Researcher: How does a binder grip a surface where small alanines and larger greasy side chains lie among charges and histidines? The site is on a DUF4760 domain-containing protein from Rhodobacterales.

Target: MDDTAGWWGIDARIWQAVLAGLFVAAGWLVNGWQNRREEAARRAERLRDTHRALYAEIGAYLGNLGSLEALEAARAAMVARMRAEPDFVPFLAREEHGHLYRAIVADIAVLPRSSIDTVVAFYTQLGVIAALVEDMRGPGYAALSTERRIAIYEDLARSKMAAWLYGREALDLIDIYARHGAQAARDRQDALRAARVNSPEDAAPDGPSRGGGSA

Starting 90-residue minibinder: GDMEEIDKIRKEVIKRKKEIDEMKANGADPEELKKKIKELQKFLKEALKKVVKLIFKYIPKSRGDDKLYDETLYPLARNLQFLDDIAGEL

Modelled complex:
């Protein structure tokens, strides 16, 4: 055995093993920190990407609806026609929207918490509209009395108005997230929840930052 | 480019929809009309998949780029809406 009494009385081979062990442990610790930081960055990127995708899809749908005033005018005109023409059954095109939303839910499985309430409410209304339209396209709707057909048409109109209002609120929350971060968007979402509890008639989806009806 | 491909798809959808509308107006054979509608429905399904794929391609590229958003993502979302509208009319 070669006892060199070198570094602090430690054999060179033992010292090499100690240094190798420390280097491996240091490498493992650095790897762990880098992996956690990279995972957090990837999650933040996916949340921002999700917000951009939803902003585009919701924005396109609202652009197609036009305005709340246009929806109300279309409702009133159709109801007036149905009353004037008791045999008239409105034609309704099938509605199958929310392709990006469904892809996000299926593949990513994480919705942004800072806007989730109004996003879910919006897409729920799209589902309600689609179901109503499918029922109204069927023979059962055509066989109803004029009064019953009008009542269901008014339900459809109300659902489209709710979708418009929820969509506006969702776009405003996403914009707050993009400008001021996740906490600001969550604070606004919590304030909207509190306002709905305290004033049910004001619970319609009204964007938290309705600063001029940005497109 | 990608937007040129979407423009071609849009033009083809408009063309086929117009053909179907003319067939309905002229009292075409019901089996031929049904076949044309089914063919357009299949084309629309593939077009929808392509538009969704392109939207996901451009999402990370649009980070901090409002001009790219206005020139790609929003138009792609509008085309998605257009394809849905046509599909609903069939």
């Amino acid at each position: 055995m070669d006892d060199t009494a070198g570094w602090w009385g430690i054999d060179a081979r033992i010292w090499q093993a100690v240094l190798a062990g420390l280097f491996v442990a240091a490498g493992w610790l650095v790897n762990g920190w880098q992996n956690r930081r990279e995972e957090a960055a990837r999650r933040a990127e996916r949340l921002r990407d999700t917000h951009r995708a939803l902003y585009a899809e919701i924005g396109a749908y609202l652009g197609n609806l036009g305005s709340l005033e246009a929806l109300e005018a279309a409702r009133a005109a159709m109801v007036a026609r149905m009353r004037a023409e008791p045999d008239f059954v409105p034609f309704l095109a099938r509605e199958e929207h929310g392709h990006l939303y469904r892809a996000i839910v299926a593949d990513i499985a994480v919705l942004p918490r800072s806007s989730i309430d109004t996003v879910v409410a919006f897409y729920t209304q799209l589902g309600v509209i689609a179901a109503l339209v499918e029922d109204m396209r069927g023979p059962g709707y055509a066989a109803l009395s004029t009064e019953r057909r009008i009542a269901i048409y008014e339900d459809l109109a109300r659902s489209k108005m709710a979708a418009w209002l929820y969509g506006r609120e969702a776009l405003d929350l996403i914009d707050i997230y993009a400008r001021h971060g996740a906490q600001a968007a969550r604070d606004r979402q919590d304030a909207l929840r509190a306002a709905r509890v305290n004033s049910p008639e004001d619970a319609a989806p009204d964007g938290p930052s309705r600063g001029g009806g940005s497109a | 480019g990608d937007m040129e491909e979407i423009d071609k798809i849009r033009k083809e959808v408009i063309k086929r929809k117009k053909e179907i509308d003319e067939m309905k107006a002229n009292g075409a054979d019901p089996e031929e009309l049904k076949k044309k509608i089914k063919e357009l429905q299949k084309f629309l399904k593939e077009a929808l998949k392509k538009v969704v794929k392109l939207i996901f391609k451009y999402i990370p590229k649009s980070r901090g780029d409002d001009k790219l958003y206005d020139e790609t993502l929003y138009p792609l979302a509008r085309n998605l809406q257009f394809l849905d509208d046509i599909a609903g009319e069939l």

Modeller: It must cover the nonpolar patches while giving buried polar groups partners. All structures and outcomes here are computed, and no experiment supports them.

Researcher: What does L48I/R63Y do to the binder?

Modeller: The mutant is far more likely to bind, by the model, and becomes the running best. In helix 2, I48 keeps leucine's contact with target H99. Loop residue 63 gives up salt bridges to target E45 and D49, escapes the like charge of target R52, and rests against target R48. Either swap could be responsible.

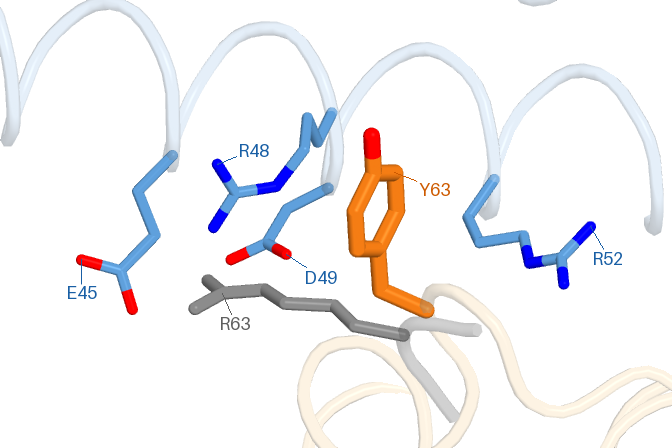
R63Y, old side chain gray and new orange, with target E45, R48, D49 and R52 in blue. Only one of the repeated predictions is pictured each time, with dashes for its possible hydrogen bonds; the text follows the consensus of the predictions, so the two can differ.

Researcher: Building on that, I48S/R78H?

Modeller: Binding becomes much less likely in the prediction. Serine loses target H99, while H78, in helix 3, keeps target A60 but loses G63. Binder Y74 also leaves target G59 and A60, so thinner packing may explain the drop.

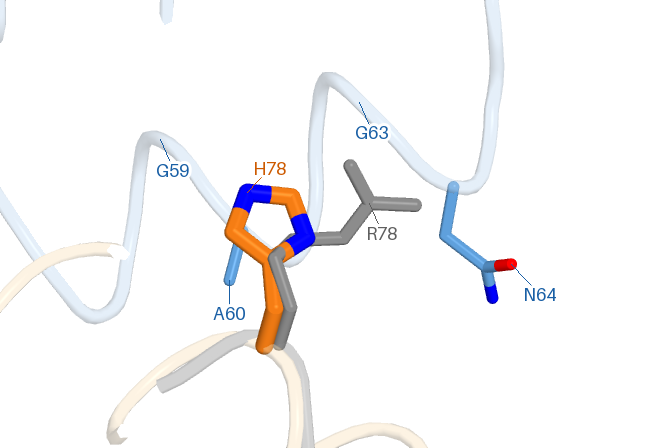
R78H with target G59, A60, G63 and N64.

Researcher: And R78F alone?

Modeller: The model rates it less likely to bind. Arginine lies against target A60 and G63, whereas phenylalanine only grazes A60 and N64. A rigid ring may follow this surface less well.

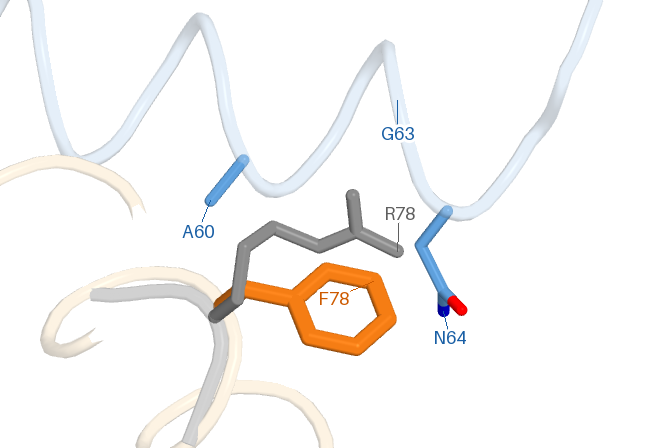
R78F beside target A60, G63 and N64.

Researcher: What about E89G, near the end of helix 3?

Modeller: Predicted binding is less likely. Both residues merely brush target F91 and A93, so the contacts don't explain it.

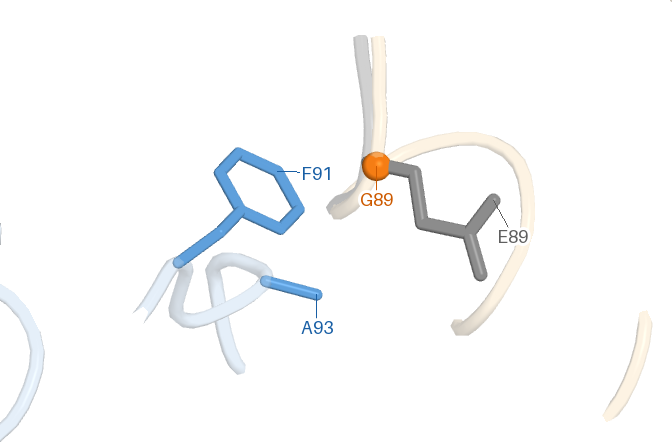
E89G near target F91 and A93.

Researcher: How does Y69I/L80Y fare?

Modeller: It is far less likely to bind, by the model, which finds no reliable placement. In the running best's helix 3, Y69 covers target R52, Y55 and A56, and L80 meets target H99 and L100. Removing one ring could leave a gap, and adding the other could cause crowding.

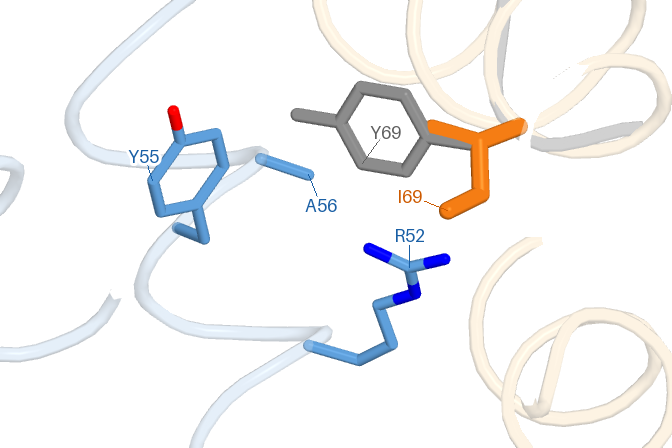
Y69I overlaid on the earlier pose, with target R52, Y55 and A56.

Researcher: V52S/E89S?

Modeller: The computed chance of binding falls sharply, and the pose is uncertain. V52 in helix 2 normally touches target L100, while E89 skims target F91 and A93. Polar serine is probably a poor partner for leucine, though neither swap is isolated.

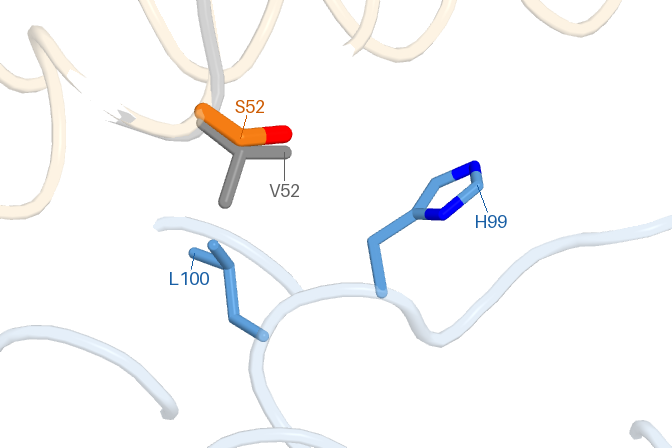
V52S overlaid on the earlier pose, with target H99 and L100.

Researcher: What happens with R78L?

Modeller: This mutant is predicted less likely to bind. Leucine retains target A60 but loses G63, although binder Y63 gains a hydrogen bond to target R48. Histidine, phenylalanine and leucine all miss that glycine, suggesting arginine's reach matters.

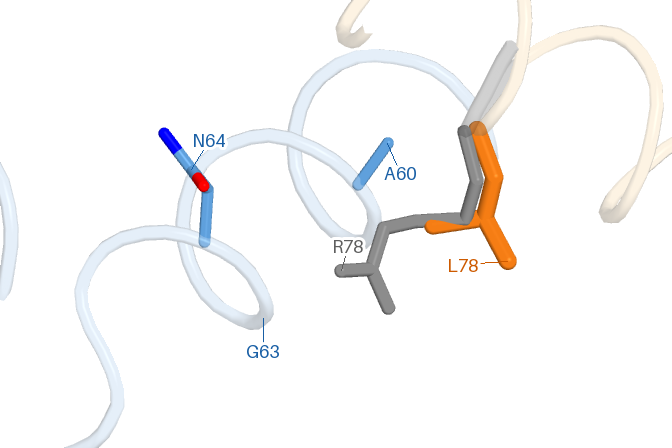
R78L with target A60, G63 and N64.

Researcher: And I55R/L73I?

Modeller: By the model, binding is far less likely, with no trustworthy pose. Beforehand, I55 in helix 2 contacts target L100, and L73 in helix 3 contacts target A56. Burying a charge beside leucine may be costly, but the altered branching at 73 could contribute.

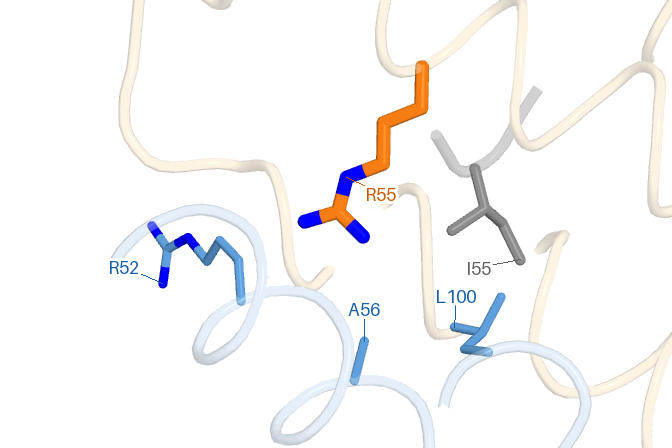
I55R overlaid on the earlier pose, with target R52, A56 and L100.

Researcher: What of Y74F/A77I, both in helix 3?

Modeller: The pair is much less likely to bind, and the model cannot place it confidently. Y74 lies over target G59 and A60, hydrogen-bonding to the G59 backbone through a hydroxyl that phenylalanine lacks. A77 sits against target A56, where isoleucine may be too bulky.

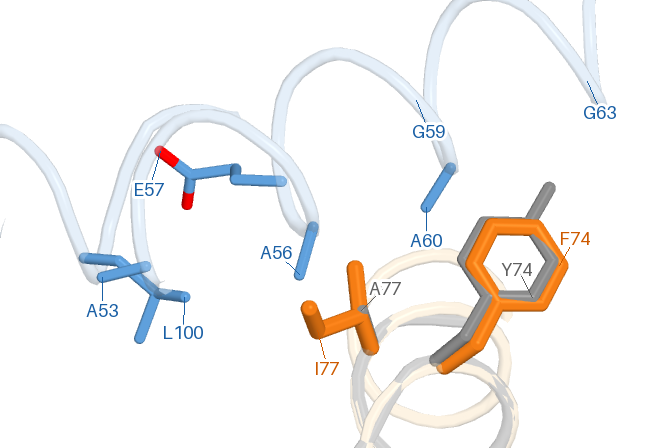
Y74F/A77I overlaid on the earlier pose, with target residues including A56, G59 and A60.

Researcher: Y74V by itself?

Modeller: That makes predicted binding far less likely, leaving no dependable pose. Valine has neither the ring that covers target G59 and A60 nor the hydroxyl, and either loss could matter.

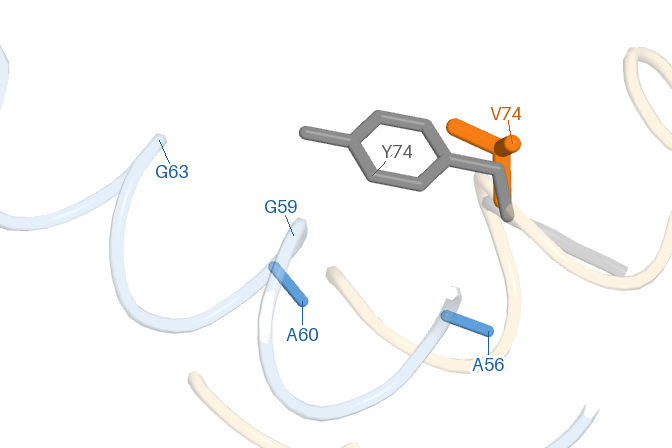
Y74V overlaid on the earlier pose, with target A56, G59, A60 and G63.

Researcher: How about F56K/I59G in helix 2?

Modeller: The modelled likelihood of binding drops steeply, and the arrangement is unresolved. F56 ordinarily covers target L100, A103 and I104, while I59 meets target D49 and A53. Lysine brings charge to a greasy patch, and glycine removes a side chain and may loosen the helix.

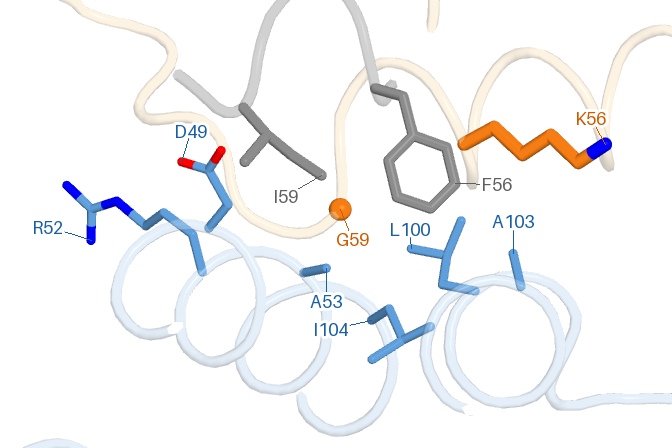
F56K/I59G overlaid on the earlier pose, with target residues including D49, A53, L100 and I104.

Researcher: Y63Q/L80K?

Modeller: It is far less likely to bind, by the model, with no convincing fit. The swaps remove the ring against target R48 and the leucine against target H99 and L100. Charge beside that target leucine is a plausible but unisolated cause.

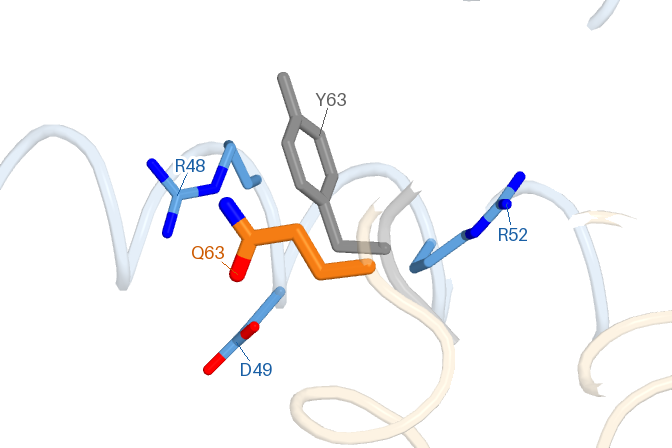
Y63Q overlaid on the earlier pose, with target R48, D49 and R52.

Researcher: What does L73V/D85N do in helix 3?

Modeller: Binding is more likely, by the model, making this the running best. V73 eases away from target A56, while N85 hydrogen-bonds to target N64, which aspartate only grazes. Binder Y69 trades packing against target Y55 and A56 for hydrogen bonds to the R52 and A56 backbone. Binder Y63 bonds to target R48, and Y74 loses packing against target G59. The new hydrogen bonds may outweigh the lost packing, but neither swap earns sole credit.

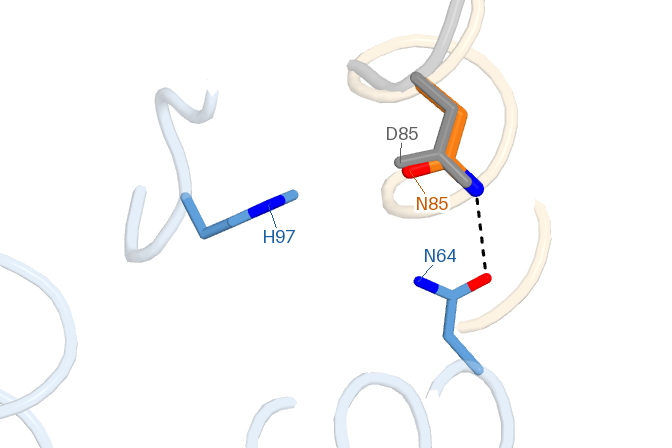
D85N with target N64 and H97.

Researcher: From there, V52E/E89S?

Modeller: The prediction makes it less likely to bind. Valine's contact with target L100 gives way to glutamate skimming H99, L100 and A103, and binder Y63 loses its hydrogen bond to target R48. Position 89 still hardly reaches the target. Both mutants at 52 fit a nonpolar preference, but both also carry E89S.

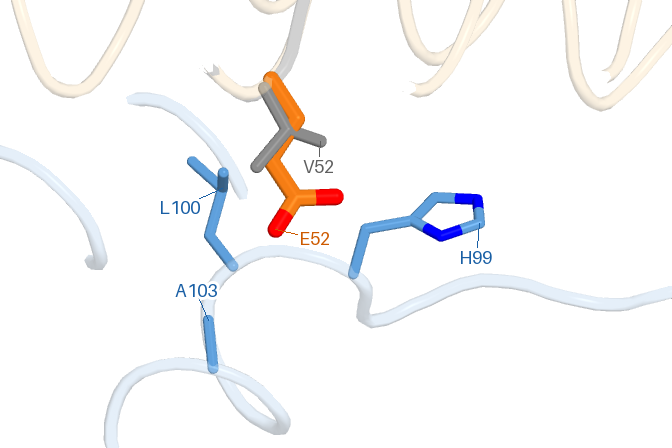
V52E with target H99, L100 and A103.

Researcher: And the reversal Y63R?

Modeller: The model finds it more likely to bind, so it becomes the running best. Arginine gives up tyrosine's packing and hydrogen bond with target R48 and restores salt bridges to target E45 and D49. Positive charge appears to suit this acidic pair, which suggests R63Y was not the helpful half of the first mutant, although the background differs.

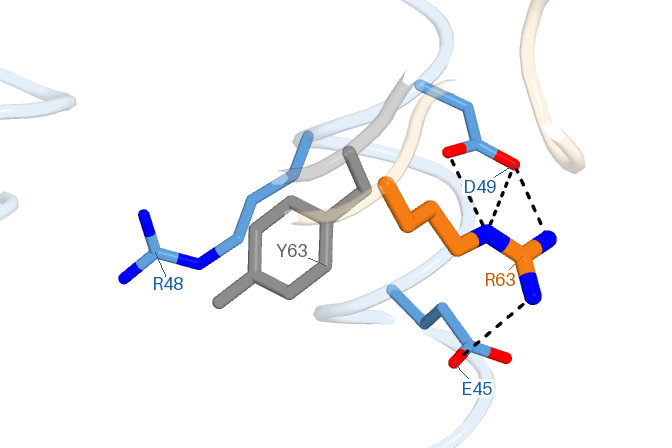
Y63R with target E45, R48 and D49.

Researcher: What about G88Q in helix 3?

Modeller: Binding is predicted to be far less likely. Glycine makes a backbone-to-backbone hydrogen bond with target loop residue R94. Glutamine loses it and only brushes target A93, R94, E95 and H97, perhaps because its side chain prevents close approach.

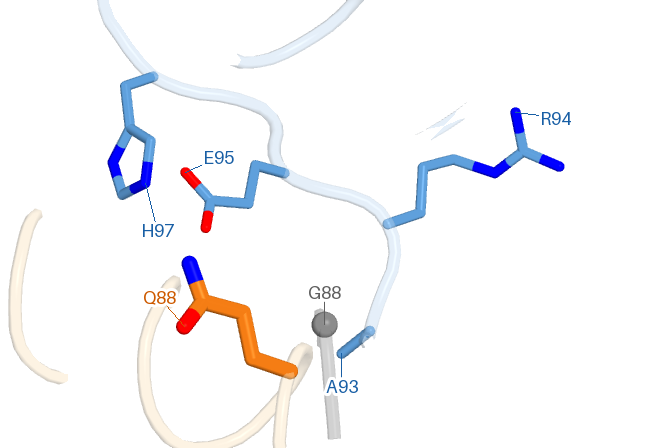
G88Q with target A93, R94, E95 and H97.

Researcher: Which design is best overall?

Modeller: The one carrying L48I/L73V/D85N, with R63 restored. By the model, it is far more likely to bind than the start, and its interface is confidently placed.

Its sequence: GDMEEIDKIRKEVIKRKKEIDEMKANGADPEELKKKIKELQKFLKEAIKKVVKLIFKYIPKSRGDDKLYDETVYPLARNLQFLDNIAGEL

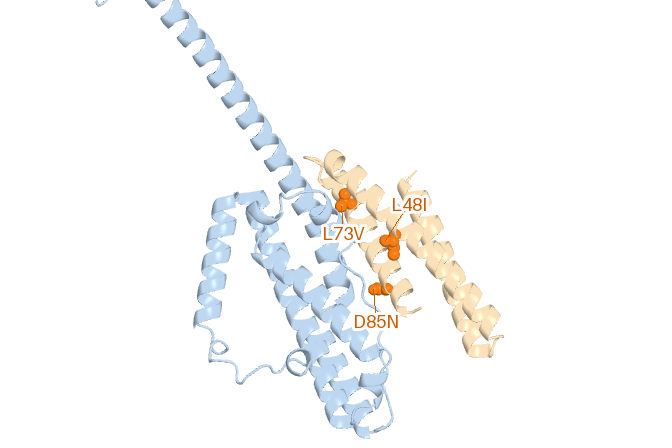
The final complex, target pale blue and binder pale orange, with side chains that differ from the start as orange spheres.

Researcher: So what does this target want from a binder?

Modeller: The predictions favor nonpolar side chains at binder I48, V52, I55, F56 and L80 around target H99 and L100, with I59 and small A77 against target A53 and A56. Much of that evidence comes from paired swaps.

Around this core they favor matched polar partners: binder R63 with target E45 and D49, D66 with target R52, Q81 with target H97, D84 with target H99, and N85 with target N64. Glycine suits position 88, where the backbones meet.

They also favor keeping binder Y74, R78 and E89, whose single replacements fare worse, though none is a firm contact in the final pose. They disfavor charged or small polar residues in the greasy core, and added bulk where the chains come close.